Designing a minibinder against 5-methylcytosine-specific restriction protein A

The target is 5-methylcytosine-specific restriction protein A from Gammaproteobacteria.

Target sequence: MIESEFEYKSYLRNVRNLAEGTCNSYPTYLNAICNHLRIDITSENITDMHAVKSILERLKISLSDKNYWGNCQSALRAYLAFLENESNNPIFYPEEYYEGQTTTVQVNRYERNARARRECINHHKPICKVCEIDFSNVYGEIGIGFIHVHHIKPLSDIGKHYVVNPINDLVPVCPNCHAMLHSKNPPLKVEELKGIMSSKGT

Starting binder: SAVWRAFRRLLRRAERLVRNYVRRNGPNDFLSRFYRKMLRQYRRVARRPLSLRQQRRALRSLMQFVASSPAQIRFVERARQ

Structure prediction before any mutation:
């Protein structure tokens, strides 16, 4: 059926800020895909836009209603966006991360999608700006998926119409350094954390 | 499940990594305090009944922690020499 249906619905409501009718209907459209194609919708199946397109083309062959197909497309694309949002927001961040999640809903969705992440990592390389781990060097291509992107400015300080620049506003950091940057409010600067980690003592 | 067995095995590795670091650098070290805080969170999760999806998310998070820790330790210990 639909993996993480509750979390998906919460994402639609709280991150995408969609109308309640849409939040209720999108899971219904995903269930229709599951029933029609006899597949499950999971993070293992919905890996990228190519997977989404493949499912939608299969559905198009067996489903003649263009409006219904369009609704299924919208729901399935939103599910991929939900999965991409979760990969940038690990579930075990310290509680001091809540400010970032709230501000993310209010800032530009661009910094939450795979495009902004790709642009940041392509420019800065998959190397943590604090501890200098190169995840691709240590773990190969799979390791690039572990790198986080960090907003240099607190998201709470950014206005509602600001467009995030993925090169100037984001830096790559490893998951641990990302959590440590958010150990304070406002977050530590990269150079502050480097200094703390390099010095002896408390 | 296979996912949960992998999680528990990786948690034991994380505990060894953190224990060894704390022994070398003391309990009041900034990174020691961070590592112990993270382990408390993973132990809390380990005691709860989780869906398969929650288990996979927990495992992915712990993998990120274990993947990041050796490099952070090397950075810290090199910088303090």

All structures and binding effects here are predictions, and experiments might show something different.

What happens when the binder takes R8L and D29E? R8, in helix 1, has no lasting target contact, while loop residue D29 grazes target G201. Predicted affinity falls sharply. E29 brushes target G201 and T202, the binder shifts, and its Q64 loses a hydrogen bond to target H148. Such faint contacts at the substituted sites hardly explain the drop.

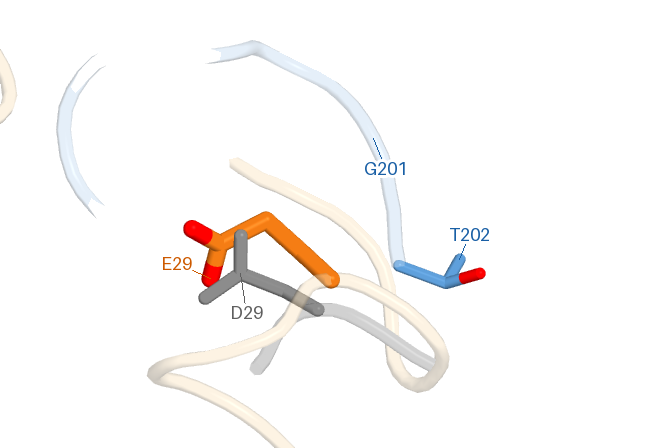
D29E beside target G201 and T202, with the old side chain gray, the new one orange and target residues blue. Dashes in these pictures mark polar contacts in a single prediction; the text follows the consensus of the predictions, so the two can differ.

How do F30Y and F65L fare? F30, in helix 2, rests against target M180, L193 and I196, and F65, in helix 3, against target N176. Predicted affinity is much lower. Y30 keeps the same neighbors, while L65 retains a backbone hydrogen bond but stops packing. The lost ring, or a hydroxyl on a greasy patch, may be responsible.

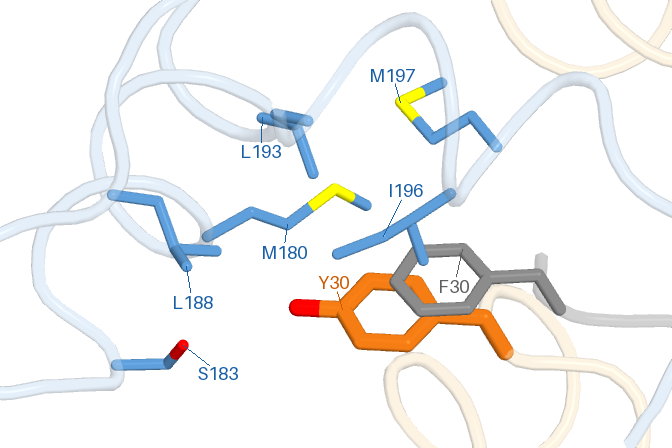
F30Y near target M180, L193 and I196.

What about F34N with F75M? F34 lies on target N176, A179 and M180, and F75 on target C131, E132 and M197. Predicted affinity falls steeply. Of those partners, N34 keeps only M180, and M75 loses E132. Binder Y35 and M38 now reach target M180, but apparently cannot replace the broad aromatic surfaces.

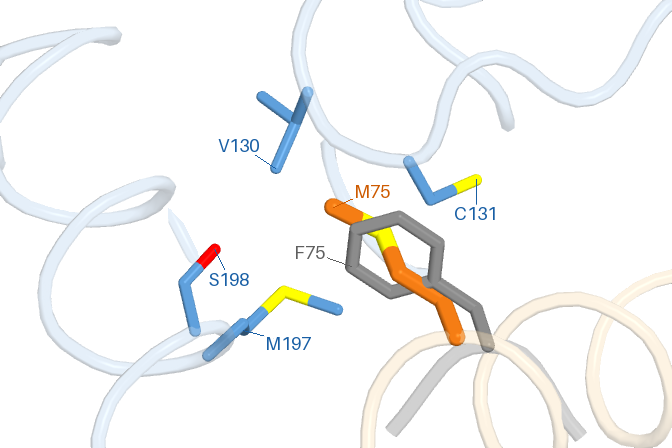
F75M near target C131 and M197, with the old binder laid onto the new pose.

What if R8L comes with S68G, in helix 3, where serine presses on target C174 and N176? Predicted affinity rises, and this mutant becomes the incumbent, carrying both substitutions forward. L8 makes no steady contact, and G68 only skims the surface. The binder resettles, packing R57, R60 and M63 against target E86, F146 and Y139, respectively. Removing the side chain may let the helix seat better, though S68G is not tested alone.

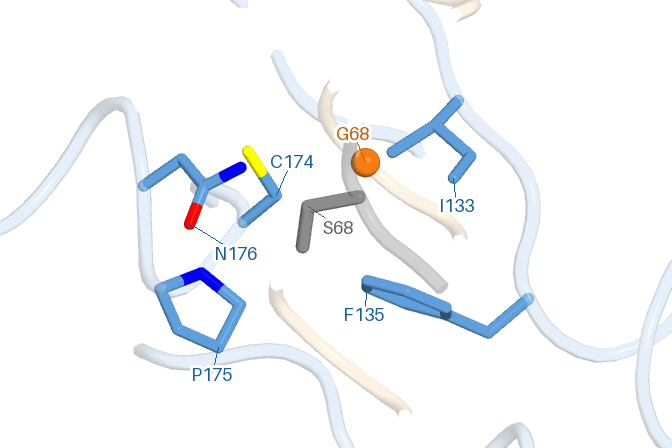
S68G among target I133, F135, C174 and N176.

What do R57H and M63F do in helix 3? R57 forms a salt bridge with target E86, and M63 touches target Y139 and F146. Predicted affinity is far below the incumbent's. H57 hydrogen-bonds to target Y97 instead, and F63 still packs but loses a backbone hydrogen bond to target Y139. Either lost polar interaction could matter.

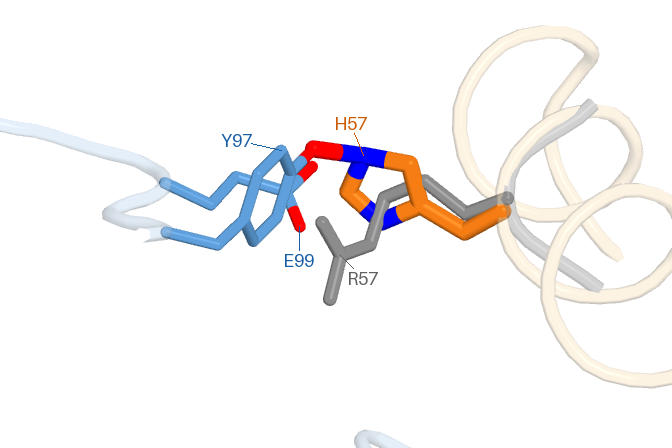
R57H near target Y97 and E99, with the old binder laid onto the new pose.

How does the incumbent respond to Q41N and R80P? Q41 touches target F92, and R80, near the binder's end, hydrogen-bonds to the backbone of target M197 and S199. Predicted affinity falls a long way, and no reliable bound arrangement emerges. Proline disrupts helices and cannot donate those bonds, a plausible cause, though shortening residue 41 may contribute.

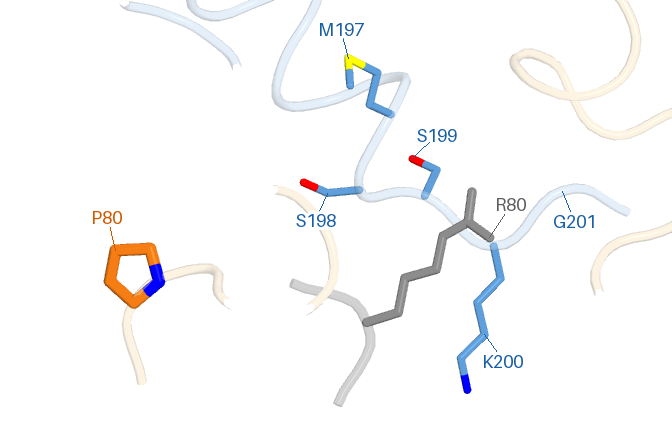
R80P laid onto the earlier pose, near target M197, S199 and K200.

Suppose the substitutions are K37Y and Q72E: what follows? K37 has no regular partner, whereas Q72 nestles among target C131, C177 and M197 and hydrogen-bonds to target N176. The result is much lower predicted affinity, with the binder's placement uncertain. Glutamate may be costly because it puts a charge in a sheltered site and removes the amide's hydrogen-bond donor.

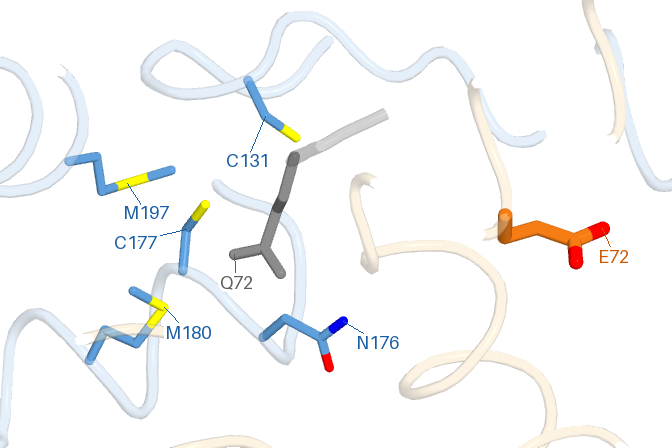
Q72E laid onto the earlier pose, among target C131, N176, C177 and M197.

Where do R44A and A67K lead? R44, in helix 2, pairs with target E95, and A67, in helix 3, sits against target F135 and Y139. Predicted affinity falls heavily, leaving no trustworthy structure to inspect. A long, charged lysine probably fits poorly against those rings, and removing the salt bridge may add to the cost.

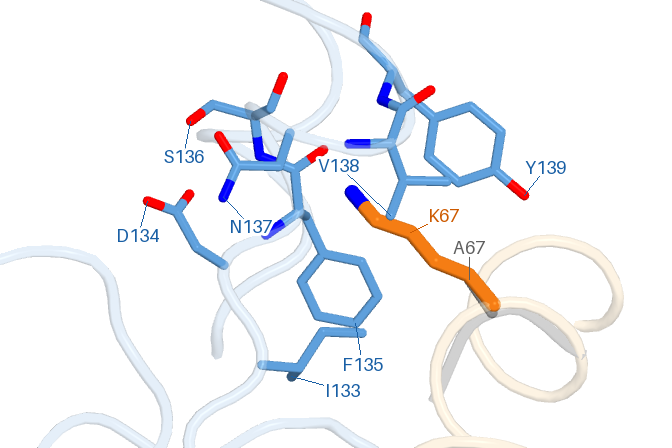
A67K laid onto the earlier pose, near target F135 and Y139.

And V45W with G68R? V45 contacts target F92, while G68 lightly meets target I133, F135 and N176. Predicted affinity is far lower, and the binder cannot be placed with confidence. Both substitutions add bulk, so crowding is a reasonable guess, particularly where glycine lies so near the target.

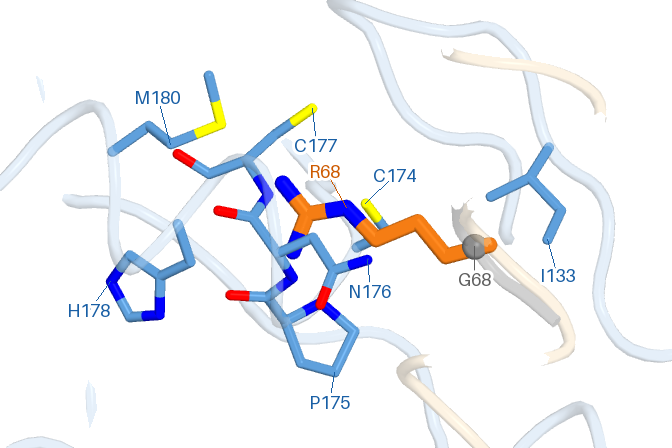
G68R laid onto the earlier pose, near target I133, C174 and N176.

What comes of R60L and A79S, both in helix 3? R60 hydrogen-bonds to the backbone of target G145 and leans on target F146, and A79 touches target S198. Predicted affinity falls. S79 keeps its contact, but L60 disengages and binder M63 stops packing against target Y139, suggesting a looser fit along this aromatic patch.

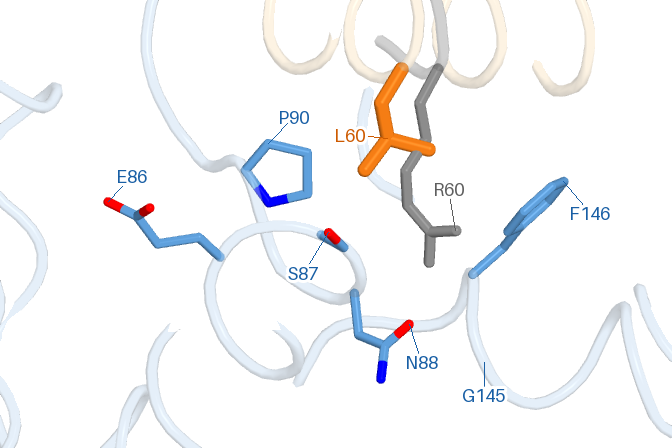
R60L near target G145 and F146.

Which way do A71L and R78E move things? A71 fits against target I133, and R78 just reaches target E132. There is a large fall in predicted affinity, without a dependable pose. Leucine may be too big for the space, and glutamate may repel target E132; this mutant cannot separate the two.

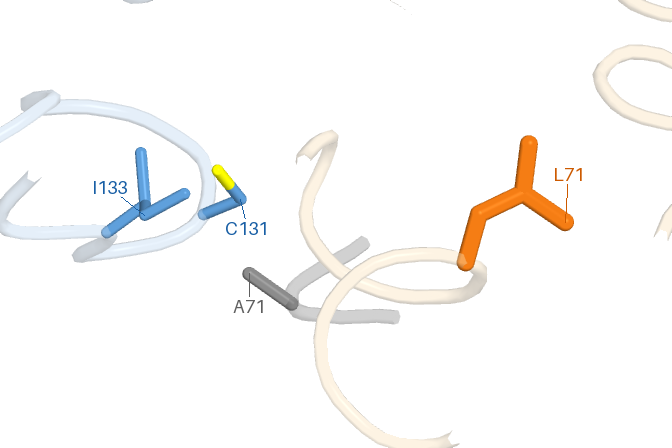
A71L laid onto the earlier pose, beside target C131 and I133.

How about S51Y with Q72H? S51 is a loop residue without a steady partner, and Q72 is the glutamine bonded to target N176. Predicted affinity is much lower, and the binding geometry is unresolved. Histidine, like glutamate, may fail to match glutamine's reach and hydrogen bonding, although each comes with another substitution.

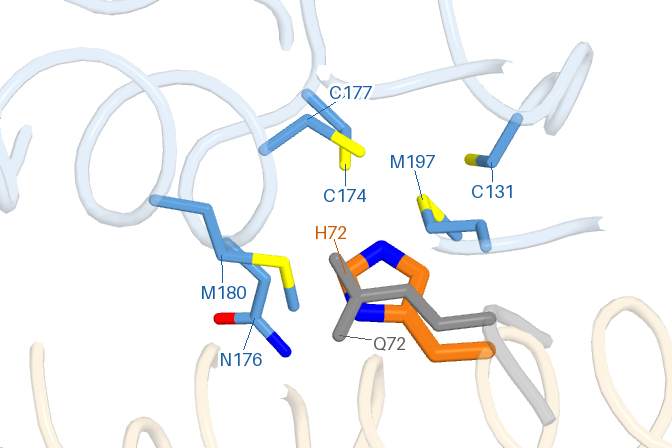
Q72H among target C131, N176, C177 and M197.

What is the effect of Y35F in helix 2 and P70Q in helix 3? Neither old residue consistently touches the target. Predicted affinity is higher, and both substitutions pass into the new incumbent. The new residues make no steady contact either, and binder R60 even loses its bond to target G145, so contacts do not explain the gain. Replacing proline might stabilize helix 3.

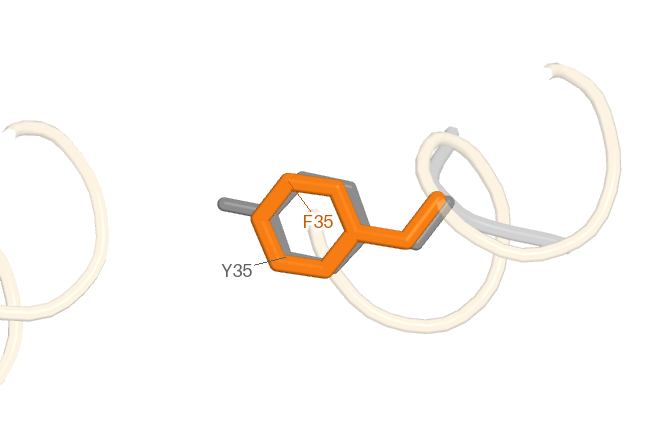
Y35F, with no target residue close enough to draw.

What happens with F30R and A67V? F30 covers target M180, L193 and I196, and A67 meets target F135 and Y139. Predicted affinity falls far below the new incumbent's. R30 holds only target I196, while V67 keeps its partners in a shifted pose. Charge probably suits the hydrophobic patch poorly, and branched valine may nudge the helix aside.

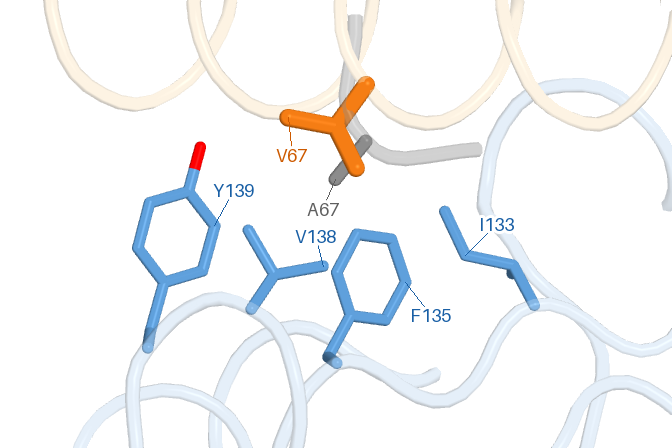
A67V beside target F135 and Y139.

How do L31W and G68T play out? L31 lies against target M180 and M197, and G68 grazes the surface around target F135 and N176. This mutant has far lower predicted affinity. W31 loses target M180, and T68 packs against target F135, C174, P175 and N176, but binder M63 leaves target Y139. Added bulk seems to displace the binder, consistent with the serine and arginine results at position 68.

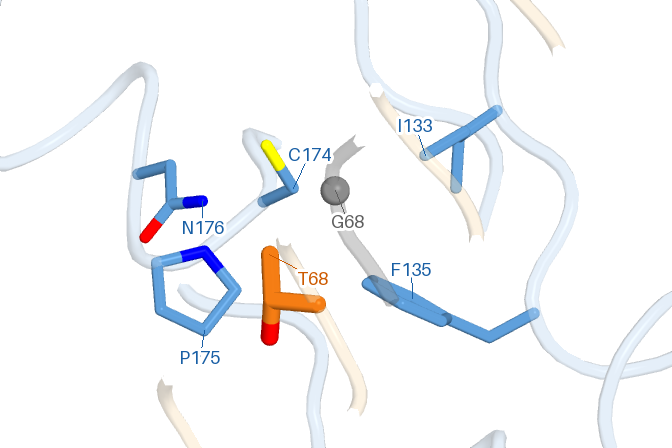
G68T among target F135, C174, P175 and N176.

What do Y42E and L50M bring? Y42, in helix 2, rests on target F92, and loop residue L50 has no stable contact. Predicted affinity is essentially unchanged, so the incumbent stays. M50 brushes target Y98, while binder E42 and Q41 both let go of target F92, which suggests that this packing is dispensable.

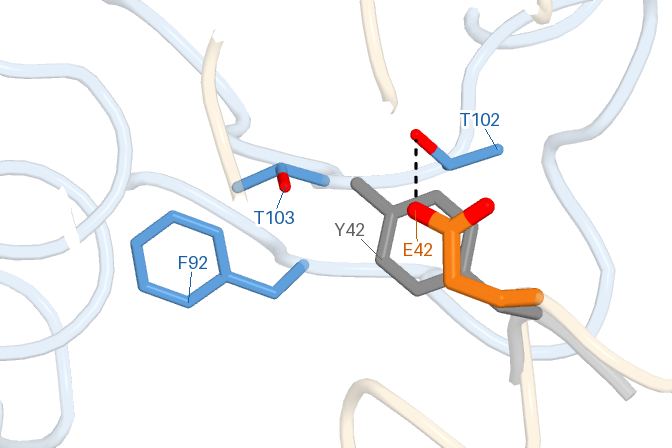
Y42E near target F92, T102 and T103.

The best design carries R8L, Y35F, S68G and P70Q. Its predicted affinity is far higher than the starting binder's, and its interface is modelled with confidence.

Final binder: SAVWRAFLRLLRRAERLVRNYVRRNGPNDFLSRFFRKMLRQYRRVARRPLSLRQQRRALRSLMQFVAGSQAQIRFVERARQ

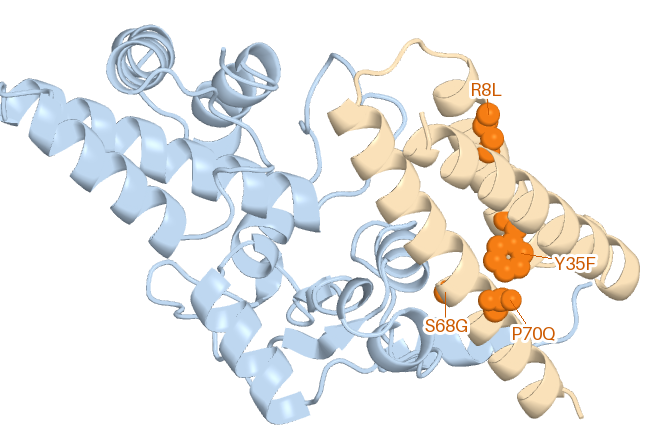
The final complex, with the target pale blue, the binder pale orange and side chains that differ from the start as orange spheres.

What, then, does this target want? The predictions favor hydrophobic side chains at binder positions 30, 31 and 34, around target M180, and at 75, against target M197, with phenylalanine at 30, 34 and 75. They favor glutamine at 72, hydrogen-bonding to target N176 alongside binder S69 and the backbone of F65. Where helix 3 passes target I133 and F135, they favor small residues: alanine at 67 and 71, and glycine at 68. Farther out, binder M63 meets target Y139, R57 pairs with target E86, and R80 bonds to the target's backbone.

Because the substitutions come in pairs, these individual preferences remain inferences. With that caution, the predictions argue against bulk at 67, 68 or 71, polar groups on the hydrophobic patch, replacement of Q72, and proline in helix 3.